# A helical minibinder against an Amorphus LPS-assembly lipoprotein

Target, the LPS-assembly lipoprotein from Amorphus (possibly one domain of it): MSSPEAQPFSRARTWTRLAAAALVVGFGAAALSGCQVRPLYADLSPGSESSVQAQLKQVSVAGGGGLQMQQFRKELIFRFYGGGSDPTSPLYRLTYTTSSQSASLAVPVQVDEPSAVSTILSVDFALIEISSGLTLLTGTSFASASYDYSSQRFANTRAAEDAQRRVAVSVAQDVANRIAAYFAAAESR

Starting design, a 63-residue minibinder: SRKMKKMRKLIEQMRQLARIIMQMMKILKKNGGPNSEQMKRQIRQYMRTLMKKMQVLRQLARQ

The site was mostly an exposed face of the target's strands, taking in S99 to S104, S118, I120 and T140 to S144, together with the loop from L105 to P108. The binder laid two helices against it, helix 1 running from the target's P108 past A103 to T140, and helix 2 returning from F142 to the loop. All structures and binding effects described here were computed, and none was measured. Every edit was to the binder, and each round began from the running best, initially the starting design.

## The L105–P108 loop and the adjoining strands

Round 1 combined L10P, L28K, Y46F and K52Q. L10 had rested on the target's P108 and K52 on its V107, while L28 had no consistent contact. Y46 had packed against target L105 and S118 and hydrogen-bonded to the latter. Computed binding went down, and the variant could not be placed reliably on the target. Proline tends to disrupt a helix and phenylalanine lacks the hydroxyl of tyrosine, so either may have contributed.

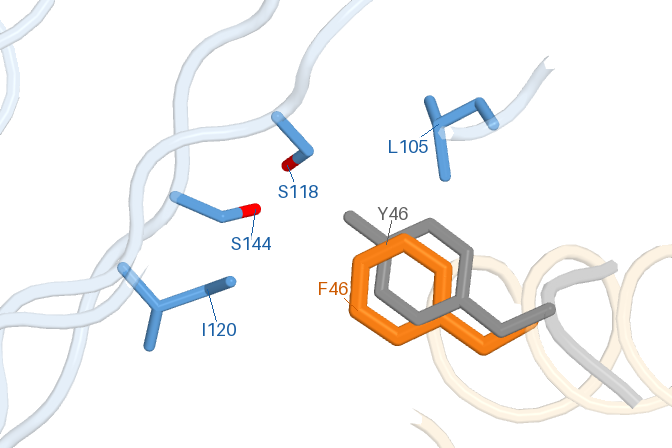
Y46F beside target L105, S118, I120 and S144, with the old side chain gray, the new one orange and the target's residues blue. Dashes in these pictures mark polar contacts in a single prediction; the text goes by what most predictions agree on, which may be fewer bonds.

Round 2 made the single edit K53R, at a lysine that had hydrogen-bonded to the backbone of target S104 and A106. The variant was a far poorer predicted binder, with no dependable docking. Since the charge was preserved, the likely problem was shape: lysine's compact ammonium group may fit between backbone carbonyls where arginine's broad, flat guanidinium cannot.

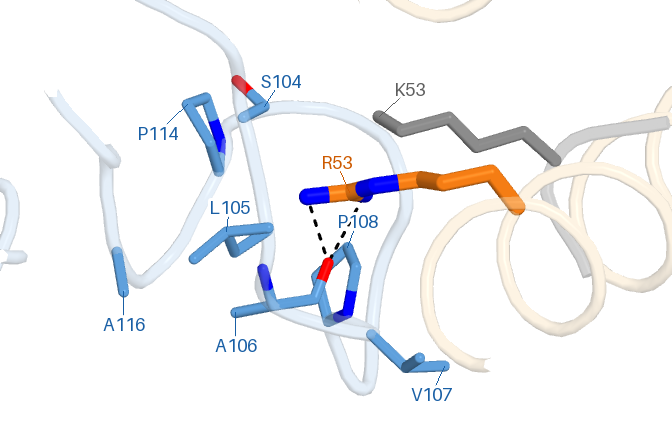
K53R with target residues S104 to P108, P114 and A116.

In round 3, Q13M replaced a side chain lying against target S104, and Y46N replaced the tyrosine on target L105 and S118. This pair came out far behind in the prediction and had no well-defined binding mode. Asparagine can form hydrogen bonds but may be too short to reach the target's S118, although the methionine could also have been responsible.

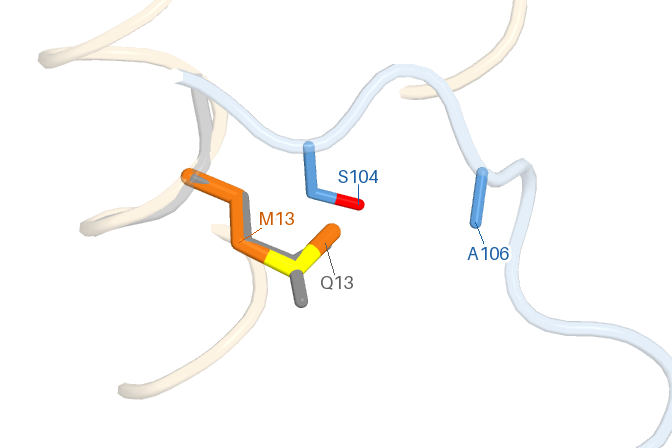
Q13M near target S104 and A106, with the variant laid onto the earlier design's pose.

Round 4 brought L10I, L17Q, S36E and K40Q. The two leucines had touched target P108 and A103 respectively; S36 and K40 had made no lasting contact. The edits were predicted to weaken binding, and the binder's position became uncertain. A polar amide is plausibly a worse partner than leucine for the methyl group of target A103, but that edit was not tested alone.

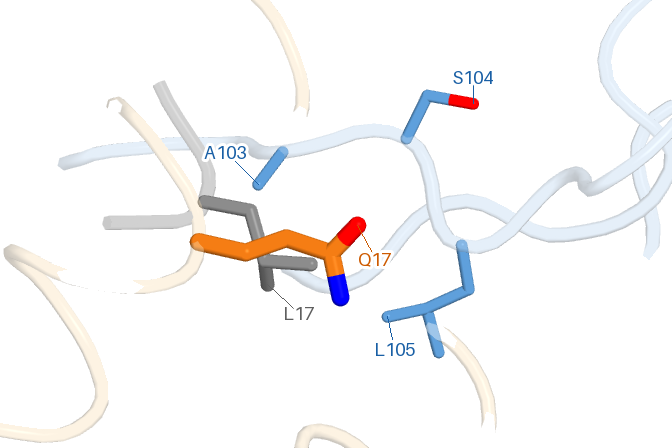
L17Q next to target A103, S104 and L105.

## The strand face around Q101 and I120

Round 5 tested I20A by itself. The isoleucine had sat in the middle of the site, against target Q101, S102, A103 and I120. The modelled interface deteriorated, leaving no trustworthy pose. Alanine probably could not fill the space between helix and sheet, so this position appeared to need a larger hydrophobic side chain.

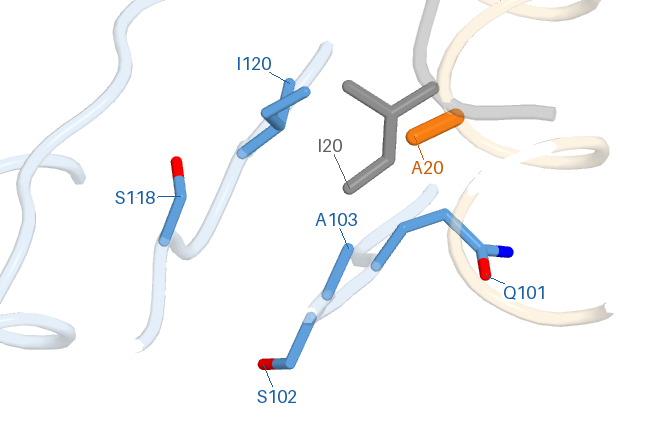
I20A over target Q101, S102, A103, S118 and I120.

Round 6 changed the same central isoleucine with I20L and added N35R, at a position that had not steadily touched the target. Computed binding went up sharply, and this variant became the running best.

The binder shifted on the target. L20 packed against target Q101, A103 and I120, while R35 lay on target F142 and hydrogen-bonded to its backbone. The binder's I27 reached target S122, and its Q23 traded a hydrogen bond to target Q101 for packing there and a bond to the backbone of S99. The bond from binder Q42 to target S144 was lost. Leucine's different branching may have seated the helix better, and arginine's reach may have supplied another anchor, but their shares could not be separated.

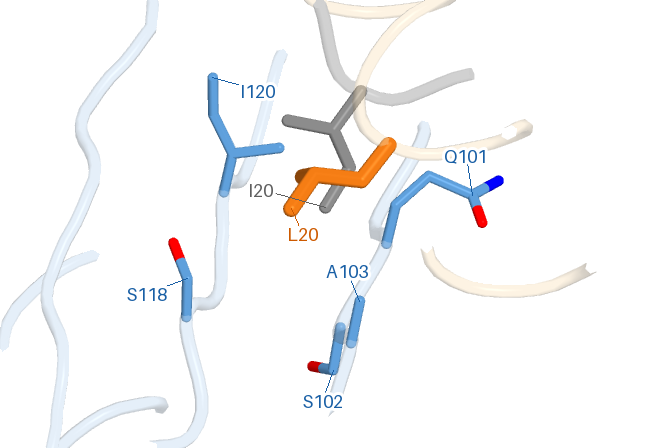
I20L among target Q101, S102, A103, S118 and I120.

Round 7 introduced Q23F, where the glutamine had hydrogen-bonded to target S99 and packed against S99 and Q101. The variant was a better predicted binder and took over as the running best. The ring spread across target S99, S100, Q101, I120 and S122, and the neighbouring binder residue M24 now met target I120. Covering this shallow patch was apparently worth more than exposed hydrogen bonds, for which water competes. Even a serine-rich surface can suit an aromatic ring.

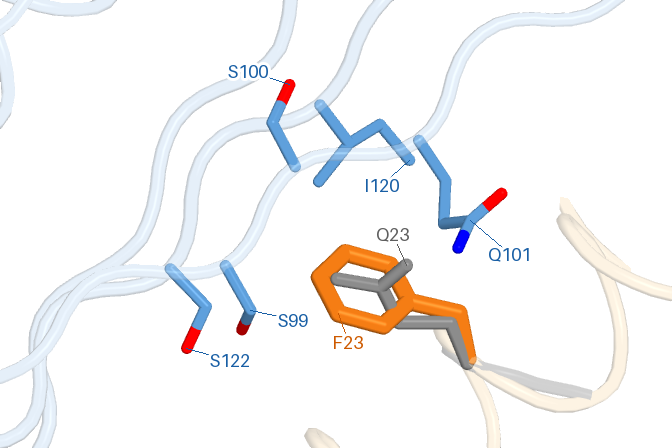
Q23F against target S99, S100, Q101, I120 and S122, with the old binder laid onto the new pose.

Round 8 comprised L17A, F23Y, R35I and S36E. L17 had touched target A103, F23 had covered the patch just described, and S36 had only grazed target F142. R35, besides its contacts with F142, had formed a salt bridge with target D174. The prediction put this variant far behind, without a credible placement. Isoleucine could not make the polar contacts of R35, alanine offered less packing, and the tyrosine hydroxyl may have lacked room; any of these might have mattered.

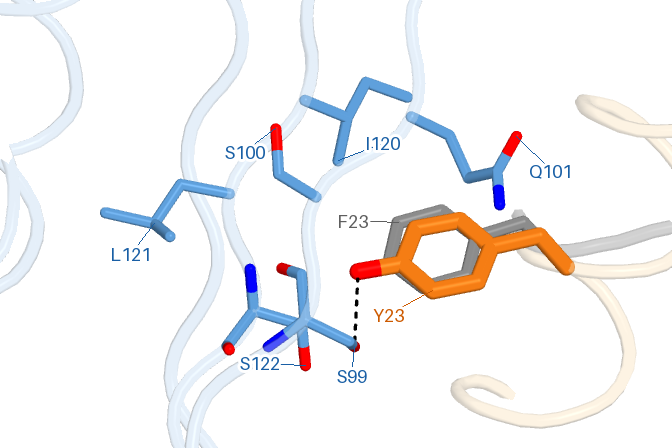
F23Y with target S99, S100, Q101, I120, L121 and S122.

## Along the length of the interface

Round 9 paired Q16K with N31Q. Q16 had packed on target A103, and N31, in the loop between the binder's helices, on target F142. Computed binding was essentially unchanged, and the edits were not kept. K16 only brushed target S102 and A103, and binder Q13 left target S104. Q31 kept the contact with F142 and hydrogen-bonded to the backbone of target T140. Small gains and losses may have cancelled, or both positions may simply have been tolerant.

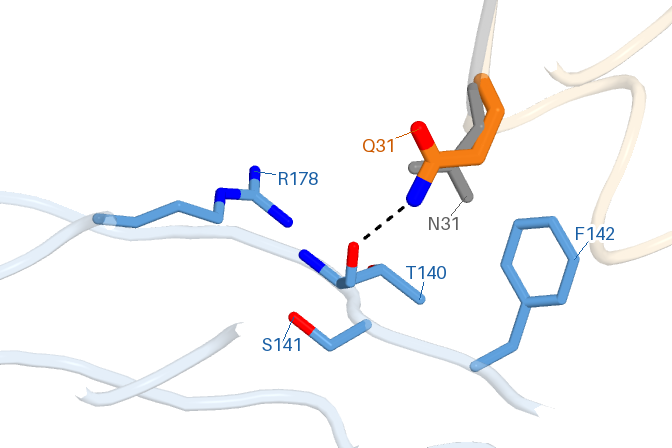
N31Q near target T140, S141, F142 and R178.

The edits in round 10 were Q13R, Q16H, L20M and K30M. The glutamines had lain on target S104 and A103, and L20 on target Q101, A103 and I120. K30 had packed on target T140 and formed a salt bridge with D124. The modelled interface deteriorated markedly.

R13 hydrogen-bonded to the backbone of target V111, H16 stayed on A103, and M20 extended its contacts to S102 and S118. M30, however, scarcely reached target D124 or T140. Elsewhere, binder L10 came off target P108, and binder Y46 stopped packing on target S118. The lost salt bridge and these loosened contacts probably outweighed the additions.

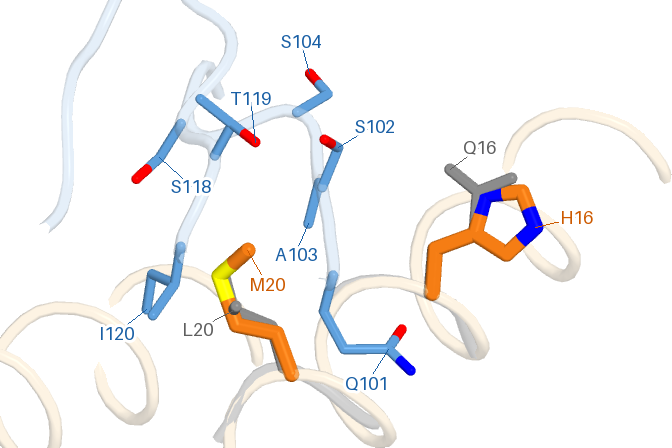
L20M and Q16H with target Q101 to S104 and S118 to I120.

Round 11 tried L17F, F23W, M39H and K52M. The original side chains had rested, in that order, on the target's A103, its patch around Q101 and I120, its F142 and its V107. This was a much poorer predicted binder, and no convincing complex emerged. Two enlarged side chains on one face of helix 1 may have held it away from the sheet, though the helix 2 edits could not be excluded.

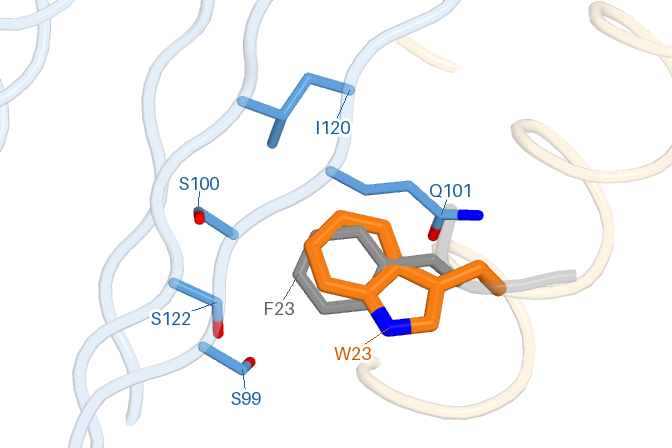
F23W over target S99, S100, Q101, I120 and S122.

Round 12 grouped K30Y, Y46F, R48M and T49W. K30 had paired with target D124, Y46 had engaged target L105 and S118, and T49 had packed on L105; R48 had no regular partner. Computed binding went down steeply, and the pose was unresolved. The edits removed the groups needed for the salt bridge and the tyrosine's hydrogen bond, and tryptophan may also have crowded the target loop.

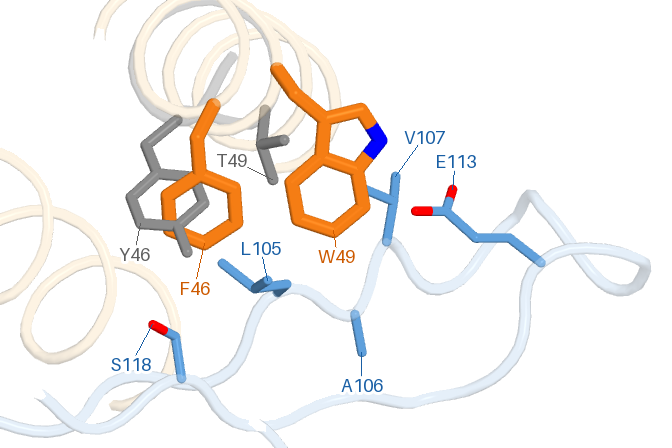
Y46F and T49W near target L105, A106, V107, E113 and S118, with the variant laid onto the earlier design's pose.

Round 13 combined R19F, at a residue in only glancing contact with target Q101, and T49S, at the threonine on target L105. Together they were predicted to weaken binding greatly. The binder shifted, with F19 still marginal and S49 hydrogen-bonding to the backbone of target L105 instead of packing on it. Binder K6 picked up target V111, while binder Y46 lost its packing on target S118. Threonine's methyl group may have helped seat helix 2, but the contacts did not fully explain so large a drop.

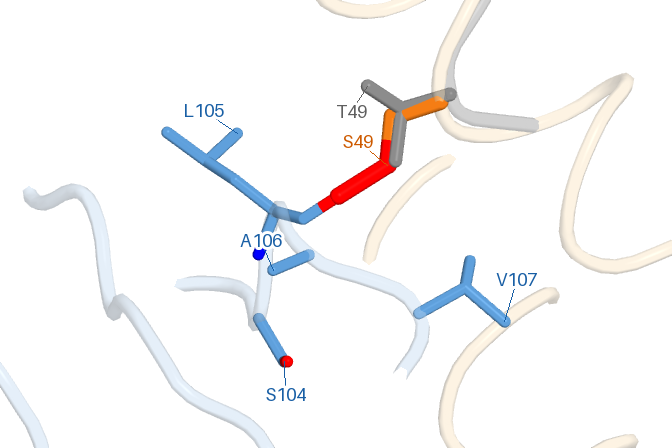
T49S beside target S104, L105, A106 and V107, with the old binder laid onto the new pose.

## F142 and the target helix

Round 14 made Q16E, N31V, Q38R and Q42L. Q16 had touched target A103 and N31 target F142, while Q42 had skimmed target S144 and Q38 had no stable contact. The variant came out ahead in the prediction and became the running best.

E16 remained on target A103, V31 packed on T140, R38 lay against F142, and L42 lightly touched F142 and S144. Binder R35 left target F142 and packed against target R178, close to its like charge, while keeping the salt bridge to D174. Binder F23 lost touch with target S122. Better coverage of the target's T140 and F142 is a plausible explanation, though no single edit could be credited.

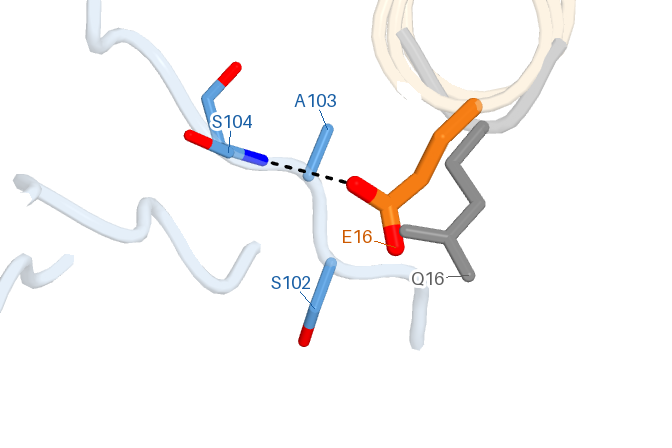
Q16E next to target S102, A103 and S104.

Round 15 applied Q13E, R35Y, R38E and Y46H. Q13 had packed on target S104 and R38 on F142, R35 had sat at target D174 and R178, and Y46 had engaged target L105 and S118. The variant came out about level in the prediction, so the running best stood.

Both glutamates kept their predecessors' packing. Y35 hydrogen-bonded to target D174 and packed on F142, D174 and R178, while H46 let go of target L105 but preserved the hydrogen bond to S118. Binder L42 and V56 gained packing on target S144 and P108 respectively. The new rings seemed able to stand in for the old side chains, perhaps because each kept the same polar partner.

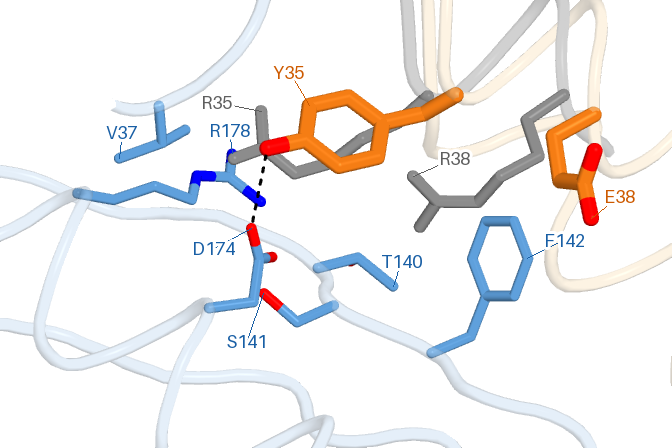
R35Y and R38E with target V37, T140, S141, F142, D174 and R178.

## What this target wants from a binder

The overall best was the round 14 design, carrying Q16E, I20L, Q23F, N31V, N35R, Q38R and Q42L. It was a far better predicted binder than the starting design, and its interface was modelled with confidence.

Its sequence: SRKMKKMRKLIEQMRELARLIMFMMKILKKVGGPRSERMKRLIRQYMRTLMKKMQVLRQLARQ

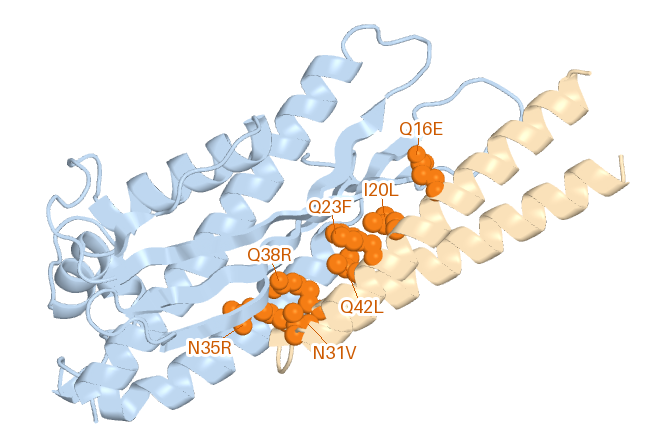
The whole final complex, with the target pale blue, the binder pale orange and side chains that differ from the start as orange spheres.

The predictions favored a hydrophobic stripe along helix 1, with leucine at binder position 20 and phenylalanine at 23 covering the target's Q101, A103 and I120. Binder L17, M24 and I27 extended that stripe, while V31, R38 and M39 covered target T140 and F142.

Around this core, the predictions favored well-placed polar groups. The clearest was binder K53 at the backbone of the target loop. With less certainty, because the edits came in groups, they favored lysine at binder position 30 for target D124, arginine or tyrosine at 35 for target D174, and tyrosine or histidine at 46 for target S118. Binder positions 16, 31 and 38 accepted varied side chains.

The clearest things to avoid were alanine at binder position 20 and arginine at 53. Variants that replaced L10, L17, T49 or K52, or enlarged F23, also had weaker predicted binding, though always alongside other edits. On this shallow surface, the predictions favored side chains sized to lie close against the sheet while preserving the polar anchors at its edges.